Engineer: The target is ribosome-binding factor A from Pseudomonadota: MPREFSRALRVGEQIHRELAVLIRTELKDPGVGMITLGDVEVSRDLAYARVYFTVLGDDAARTASESALRRASGFLRRELGRRMRLRIVPELRFVYDDSQAHGDRLDALIAKALRQDRERHSED

The starting nanobody, numbered sequentially along its chain: EVQLVESGGGQVETGGSLRLSCQASGSISSFTWIAWFRQRPGKEREFVATINIRSGILTYGSSVKGRFTISRDNAKSTVYLQMNSLKPEDTAVYYCYADYFDFSSWGQGTQVTVSS

The two are predicted to dock like this:
Amino acid sequence: MPREFSRALRVGEQIHRELAVLIRTELKDPGVGMITLGDVEVSRDLAYARVYFTVLGDDAARTASESALRRASGFLRRELGRRMRLRIVPELRFVYDDSQAHGDRLDALIAKALRQDRERHSED
Amino acid sequence: EVQLVESGGGQVETGGSLRLSCQASGSISSFTWIAWFRQRPGKEREFVATINIRSGILTYGSSVKGRFTISRDNAKSTVYLQMNSLKPEDTAVYYCYADYFDFSSWGQGTQVTVSS
């Protein structure tokens, strides 16, 4: 595997572990539901991390939890930097992973794959 | 680069079954998505099925839903496509595709031929 890809994977796995702990211990806002982290994807240059999540609870708990994560994003990023000792700390982008978000991600995956295939064949 | 190797293709009669394998050179847990696409004669590649590796959510193209099943074996670094109730229109080269954020890779393909 390319070195940049392998590093991005390791950082993503570590972010997933550390962020789950931080959210559980530091996110005490009223009405916050049980947050479960899904995928954490880190770009090869380590600039961005997409953090997918779900919330066990009603729509109010979802909204409160999403707001709390967005408010805390700077704090969480700083704490990740301290715990992981990264030279570059990825910017955290929290994405609620409902059925619509999953469908959008799938559509983007399919479009990307087909675009790559067409470009390779048309440029031969 | 990441290498994906498909296998399990062949000839089968209508109504038959085949199981395709996609083996990754590294761990399949390294990717967010592993998907199957196929290319029927004279057509562009089309989506068949995918698994989100983290969530385990499975998604199928409408033409194969109920007949095909995607699954995985992390220990073998392999994703499978079980194809049942095969039809002549399923004749295609089947490709494995793996994706992680800003990185992706295609396999070389395996031929499936379904005879009348």
């Amino acid at each position: 595997m390319p070195r940049e890809f392998s590093r991005a994977l390791r950082v993503g796995e570590q972010i997933h572990r550390e962020l789950a702990v931080l959210i559980r211990t530091e996110l005490k806002d009223p009405g916050v539901g049980m947050i479960t982290l899904g995928d954490v994807e880190v770009s090869r240059d380590l600039a961005y991390a997409r953090v997918y999540f779900t919330v066990l609870g009603d729509d109010a708990a979802r909204t409160a939890s999403e707001s709390a994560l967005r408010r805390a994003s700077g704090f969480l990023r700083r704490e990740l930097g301290r715990r992981m000792r990264l030279r570059i700390v990825p910017e955290l982008r929290f994405v609620y992973d409902d059925s619509q978000a999953h469908g959008d991600r799938l559509d983007a995956l399919i479009a990307k794959a087909l675009r790559q295939d067409r470009e390779r064949h048309s440029e031969d | 680069e990441v290498q994906l190797v498909e296998s399990g293709g062949g000839q089968v009669e209508t109504g038959g079954s085949l199981r395709l394998s996609c083996q990754a050179s590294g761990s399949i847990s390294s990717f967010t998505w592993i998907a199957w696409f196929r290319q029927r004669p004279g057509k562009e590649r089309e989506f068949v099925a995918t698994i989100n590796i983290r969530s385990g959510i499975l998604t199928y193209g409408s033409s194969v839903k109920g007949r095909f099943t995607i699954s995985r074996d992390n220990a073998k670094s392999t994703v499978y496509l079980q194809m049942n109730s095969l039809k002549p229109e399923d004749t295609a080269v089947y490709y494995c595709y793996a994706d992680y954020f800003d990185f992706s890779s295609w396999g070389q393909g395996t031929q499936v031929t379904v005879s009348s």

Analyst: Every structure and binding effect here comes from computation, with nothing measured.

Engineer: The first design pairs T32K in CDR1 with Y100W in CDR3. Binder Thr32 hydrogen-bonds to target Glu41, while Tyr100 rests against target Phe5, Leu9 and Glu41 and hydrogen-bonds to Val42's backbone. Could these swaps boost binding?

Analyst: No, they are predicted to reduce it sharply. Lys32 forms salt bridges with target Asp39 and Glu41 but sits near the positive Arg105. Trp100 keeps the packing and loses the backbone bond. Either change could be costly, and the starting design remains our reference.

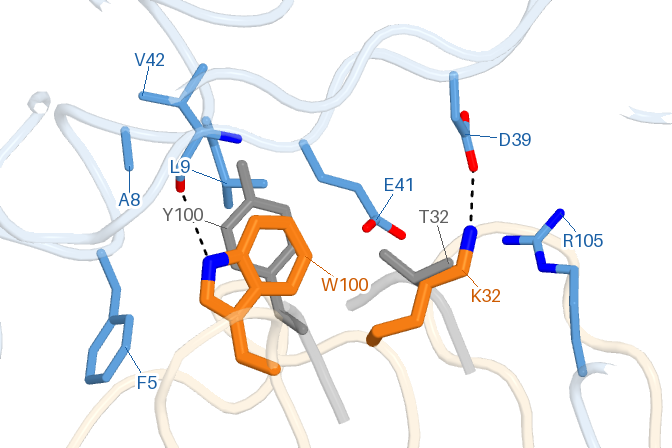
T32K and Y100W near target Phe5, Leu9, Asp39, Glu41 and Arg105, with old side chains gray, new ones orange and target residues blue. Here and below, any dashes link polar atoms that lie close in one sampled model; the text follows the consensus of the predictions, so the two can differ.

Engineer: Rate G56D, at a CDR2 glycine with no steady target contact.

Analyst: Neutral, by the prediction. Asp56 makes no lasting contact either, so its charge seems to have little to act on. We keep Gly56.

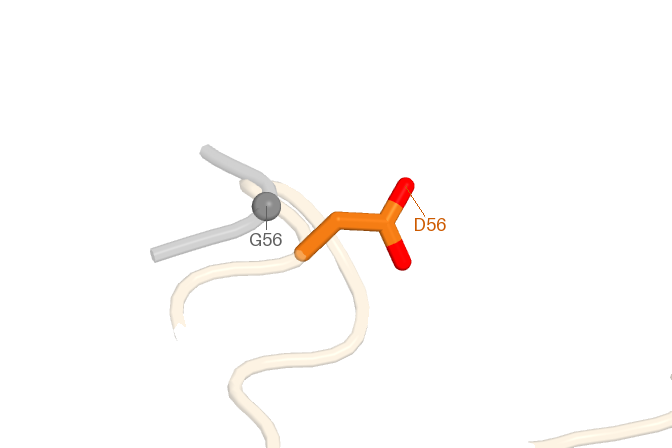
G56D, with no target residue near enough to draw.

Engineer: Is binding lost with N52L and Y100F? In CDR2, Asn52 only grazes target Asp39, His102 and Arg105; Tyr100 has its packing and its bond to Val42.

Analyst: Yes, predicted binding declines. Leu52 lies against target Arg105. Phe100, lacking the hydroxyl, loses the bond and touches Ala8 and Leu9, letting go of Phe5 and Glu41. That may explain the drop, though Leu52 could share the blame. Neither stays.

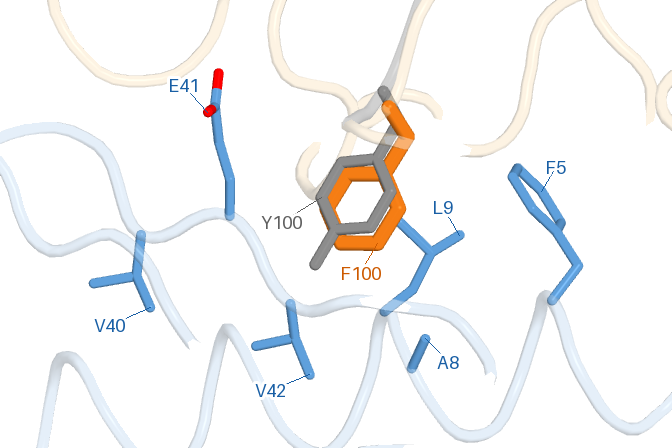
Y100F among target Phe5, Ala8, Leu9, Glu41 and Val42.

Engineer: Could Y100W with F101N strengthen binding? Beside Tyr100 and its contacts, binder Phe101 covers target Glu41, Val42, Ser43 and Arg50, and its backbone hydrogen-bonds to Lys112.

Analyst: No, the pair is expected to weaken it. Trp100 holds only target Leu9. Asn101 touches Glu41 and bonds to Val42's backbone, but gives up the ring's broad coverage. Thinner packing at both positions is a plausible cause, and the reference stands.

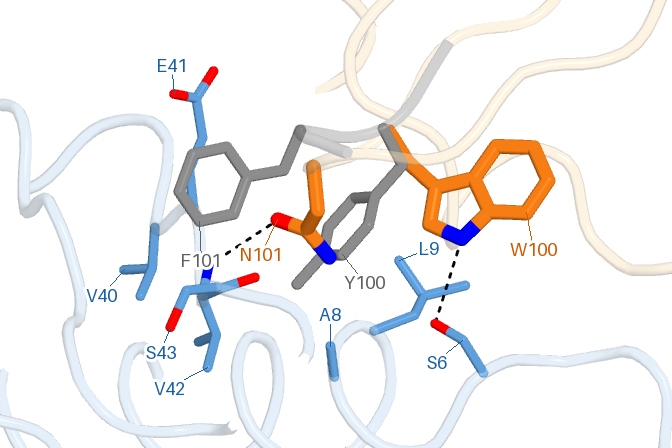
Y100W and F101N near target Leu9, Glu41, Val42 and Ser43.

Engineer: How do you rate S29L with F103Y? Ser29 in CDR1 has no steady contact, and Phe103 in CDR3 leans on target Pro2 and Phe5.

Analyst: Beneficial, as modelled. Tyr103 keeps both partners and also reaches target Arg44, while Leu29 stays off the target. The extra contact may help, but an indirect effect of Leu29 on its loop is possible too. This design becomes the reference.

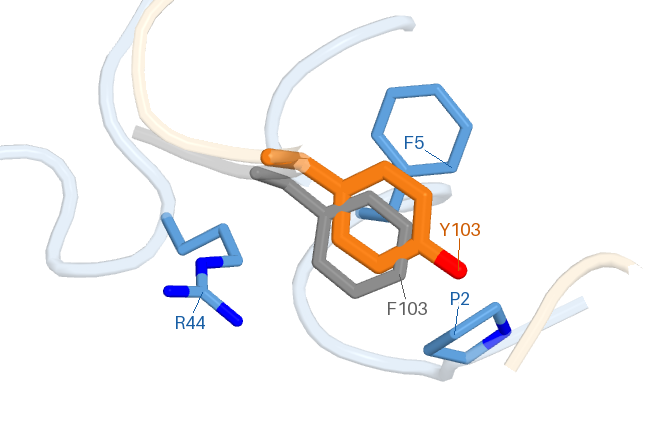
F103Y beside target Pro2, Phe5 and Arg44.

Engineer: Does F101L cost binding? In this reference, Phe101 lies across target Glu41, Val42, Ser43, Tyr48 and Arg50, with its backbone bonded to Lys112.

Analyst: Yes, binding is expected to fall. Leu101 keeps the same partners, but binder Tyr100 slips off target Phe5, and Tyr103 off Pro2. Perhaps leucine's shape seats the loop differently. Phe101 stays.

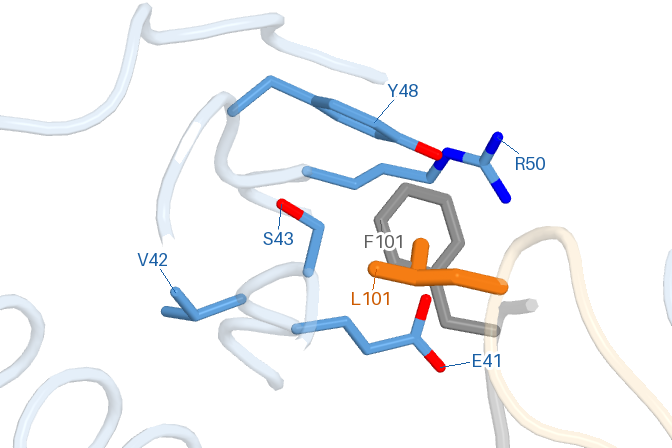
F101L against target Glu41, Val42, Ser43, Tyr48 and Arg50.

Engineer: Could Y100D and F101K improve binding? They replace the rings that cover target Phe5, Leu9 and the stretch from Glu41 to Ser43.

Analyst: No, the predicted loss is large, and the binder shifts on the target. Asp100 touches target Leu9 and makes a backbone bond to Lys112, while Lys101 merely brushes Lys112. Charged side chains probably cannot replace the rings' broad packing. Both are dropped.

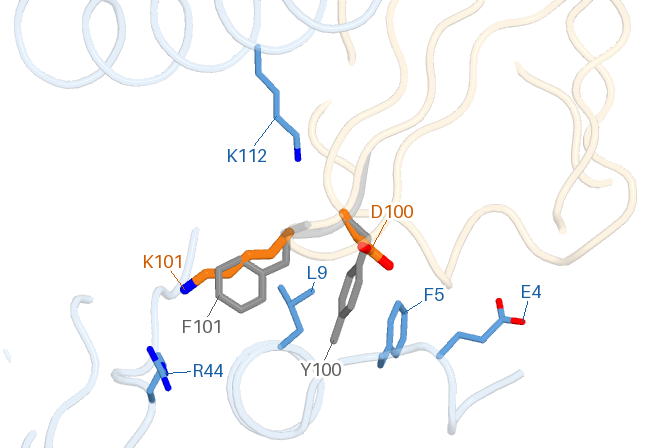
Y100D and F101K near target Phe5, Leu9 and Lys112, with the old binder laid onto the new pose.

Engineer: Rate D99E with F101I. Asp99 in CDR3 touches target Leu109 and forms a salt bridge with Lys112; Phe101 covers its patch around Glu41 and Tyr48.

Analyst: Harmful, the prediction says. Ile101 retains the phenylalanine's partners. Glu99 still touches target Leu109 and Lys112 but loses the salt bridge, perhaps because the extra carbon misplaces its charge. The swaps' effects aren't separated here, and neither is kept.

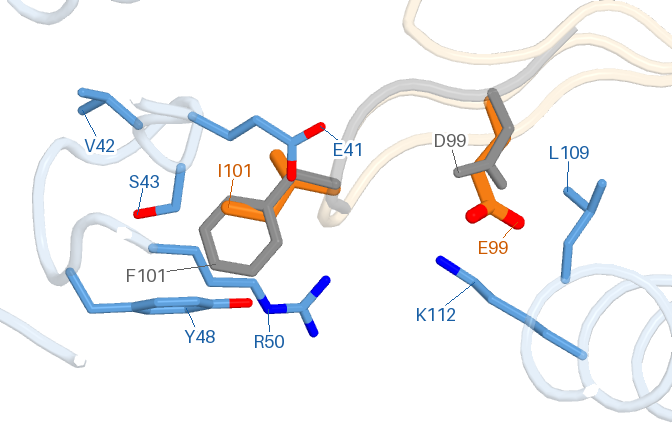
D99E and F101I with target Glu41, Tyr48, Arg50, Leu109 and Lys112.

Engineer: Is binding lost with Y103F and S104Y? Binder Tyr103 contacts target Pro2, Phe5 and Arg44, and Ser104 hydrogen-bonds to Gln116.

Analyst: No, the prediction is a gain. The restored Phe103 nestles among target Glu4, Phe5, Ala8 and Arg44. Tyr104 lies against Gln116, which now hydrogen-bonds to binder Tyr97. Fuller packing on both sides may be the reason. This is the new reference, with Leu29 still in place.

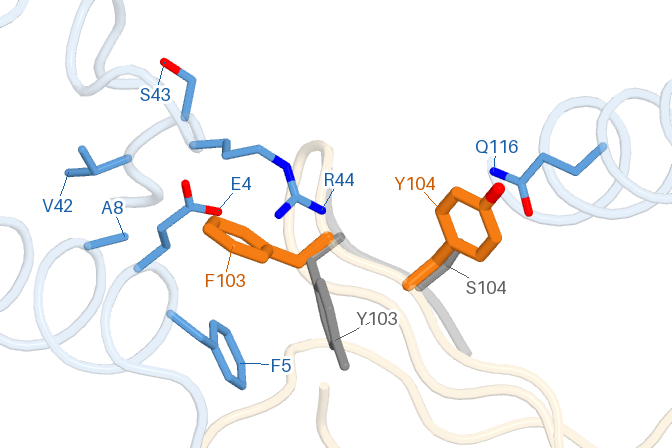
Y103F and S104Y with target Glu4, Phe5, Ala8, Arg44 and Gln116.

Engineer: Could Y100H alone boost binding? Tyr100 still touches target Phe5, Leu9 and Glu41 and bonds to Val42's backbone.

Analyst: No, it is predicted to reduce binding. His100 preserves the bond and the contacts with Leu9 and Glu41, yet loses target Phe5, as do binder Val2 and Phe31. So the bond alone appears insufficient. Tyrosine probably suits this spot by combining it with a larger, less polar ring, and it stays.

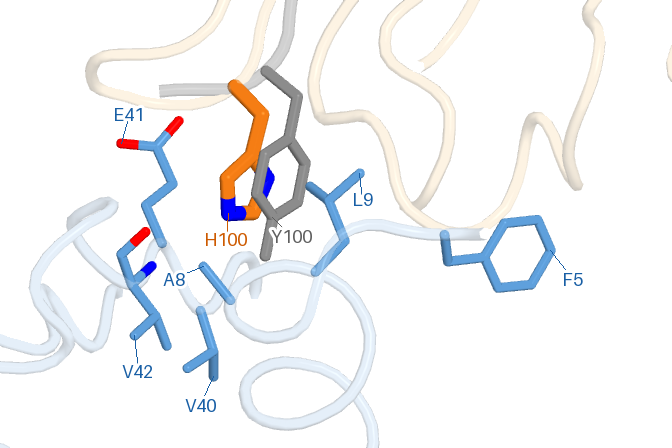
Y100H near target Phe5, Leu9, Glu41 and Val42.

Engineer: What's your rating of S30F with Y97W? Ser30 in CDR1 touches target Phe5 and Leu9. Tyr97 in CDR3 rests on Leu109 and Ala113 and bonds to Gln116.

Analyst: Very harmful, as computed. Phe30 adds target Met1, and Trp97 keeps the tyrosine's partners, though binder Phe47 loses target Leu106. Those contacts don't explain so large a drop. Crowding is one guess, and we keep neither swap.

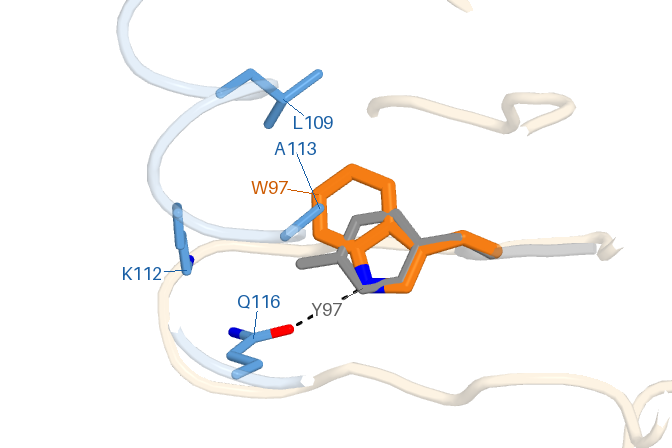
Y97W beside target Leu109, Lys112, Ala113 and Gln116.

Engineer: Does binding suffer with W33L? Trp33 in CDR1 spans target His102, Arg105 and Leu109.

Analyst: Yes, modelled binding declines. Leu33 reaches only Leu109, and binder Phe47 comes away from target Leu106. Tryptophan's wide ring system seems to bridge helix turns that leucine cannot. Trp33 stays.

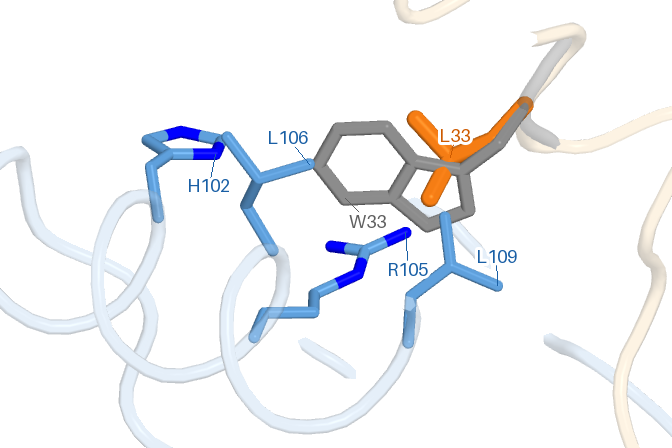
W33L facing target His102, Arg105, Leu106 and Leu109.

Engineer: Could Y100F with F103H raise affinity? Tyr100 bonds to target Val42 and shares Phe5 with binder Phe103, which also touches Glu4, Ala8 and Arg44.

Analyst: No, a steep fall is predicted. Phe100 loses the bond and target Phe5. His103 hydrogen-bonds to Arg44 and keeps Phe5, but leaves Glu4 and Ala8. Together they probably loosen the packing on that helix, so the reference is unchanged.

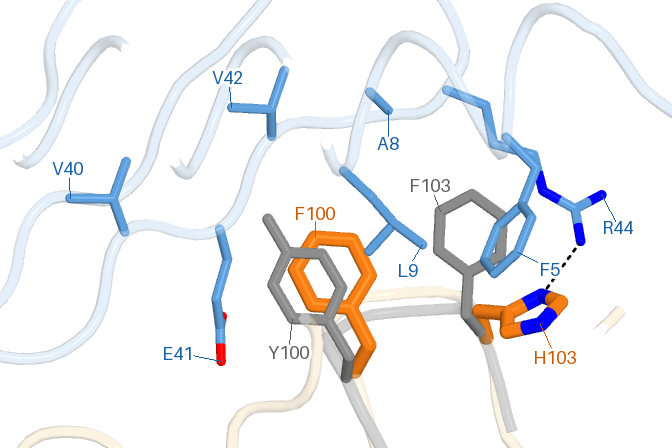
Y100F and F103H near target Phe5, Ala8, Leu9, Val42 and Arg44.

Engineer: Rate N52H. Binder Asn52 currently just skims target Arg105.

Analyst: Predicted to be beneficial. His52 hydrogen-bonds to target Asp39 and packs against His102, and binder Arg54 gains contact with Gly38. A polar ring seems to suit this gap by linking a target strand and helix. As the only swap, it earns the credit and joins the reference.

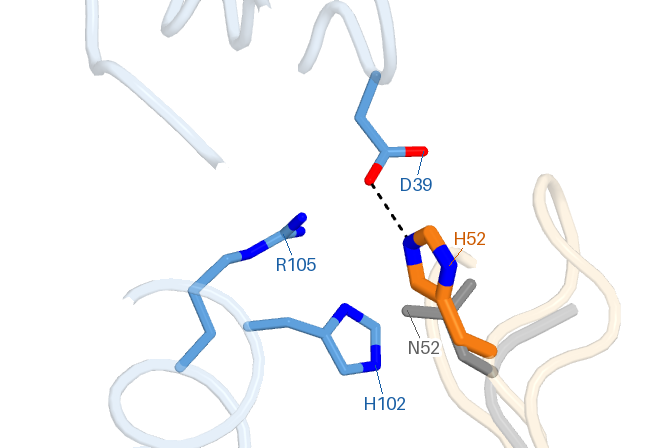
N52H with target Asp39, His102 and Arg105.

Engineer: Is binding lost with Y97R, where binder Tyr97 touches target Leu109 and Ala113 and bonds to Gln116?

Analyst: No, it's predicted to be preserved. Arg97 keeps Ala113 and the Gln116 bond, which may be enough despite losing Leu109 and placing a positive charge near Lys112. With no clear gain, Tyr97 stays.

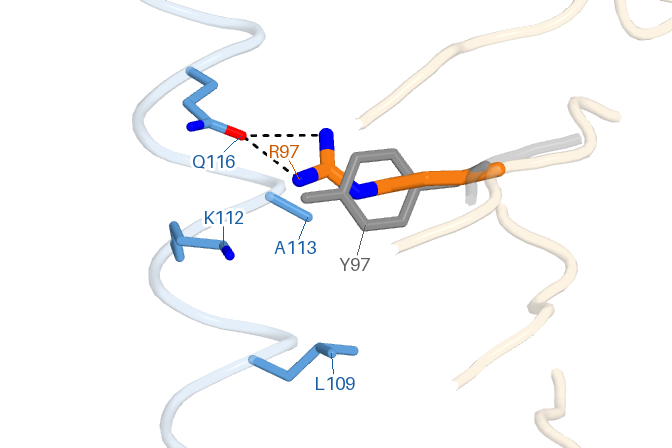
Y97R near target Leu109, Lys112, Ala113 and Gln116.

Engineer: Could S27K with F101I boost binding? Ser27 in CDR1 hardly reaches target Met1. Phe101 covers its usual patch and makes backbone bonds to Glu41 and Lys112.

Analyst: No, computed binding stays about level. Lys27 rests against target Met1, and Ile101 keeps the packing and both bonds. Isoleucine may therefore be tolerable, which casts suspicion on D99E in the earlier pairing, although the reference has changed and Lys27 could mask a cost. Neither is adopted.

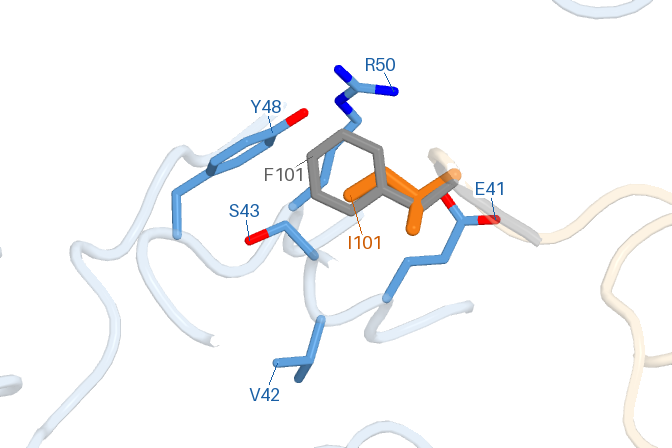
F101I against target Glu41, Val42, Ser43, Tyr48 and Arg50.

Engineer: Which design comes out best overall?

Analyst: The one carrying S29L, N52H and S104Y, with position 103 back at phenylalanine. It is predicted to bind far better than the start, with a confidently modelled interface.

Its sequence is: EVQLVESGGGQVETGGSLRLSCQASGSILSFTWIAWFRQRPGKEREFVATIHIRSGILTYGSSVKGRFTISRDNAKSTVYLQMNSLKPEDTAVYYCYADYFDFYSWGQGTQVTVSS

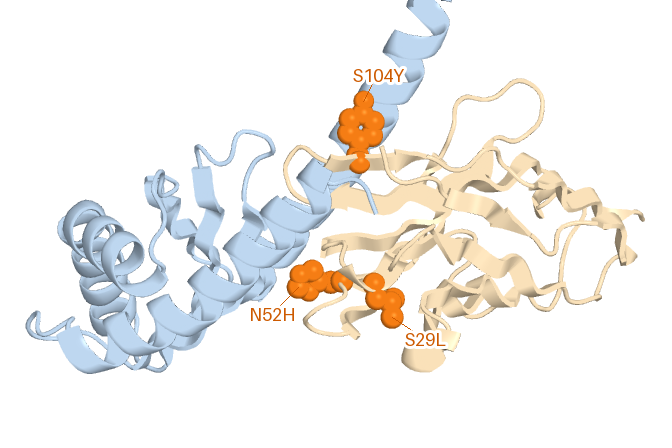
The final complex, with the target pale blue, the binder pale orange and side chains that differ from the start as orange spheres.

Engineer: What does this target want from a binder?

Analyst: The predictions favor an aromatic CDR3. Binder Tyr100 packs on target Phe5 and Leu9 while bonding to Val42's backbone, and every design replacing it fares worse. Position 101 prefers phenylalanine over leucine, though isoleucine may serve. Phenylalanine or tyrosine suits 103, beside target Phe5 and Arg44, and Tyr104 against Gln116 is part of a favorable pair.

Along the target helix from His102 onward, they favor broad Trp33, His52 bridging to target Asp39, and probably short, acidic Asp99 opposite Lys112. Binder position 97 accepts tyrosine or arginine, both bonding to Gln116. The framework's Phe37 and Phe47 also cover this helix, and its Glu44 and Arg45 pair with target Arg118 and Asp117, though no swap tests them.

The predictions argue against shrinking Trp33, putting charges at both 100 and 101, or adding bulk at 30 and 97 together. A new salt bridge or hydrogen bond seems a poor trade when it comes with disruption of the aromatic core.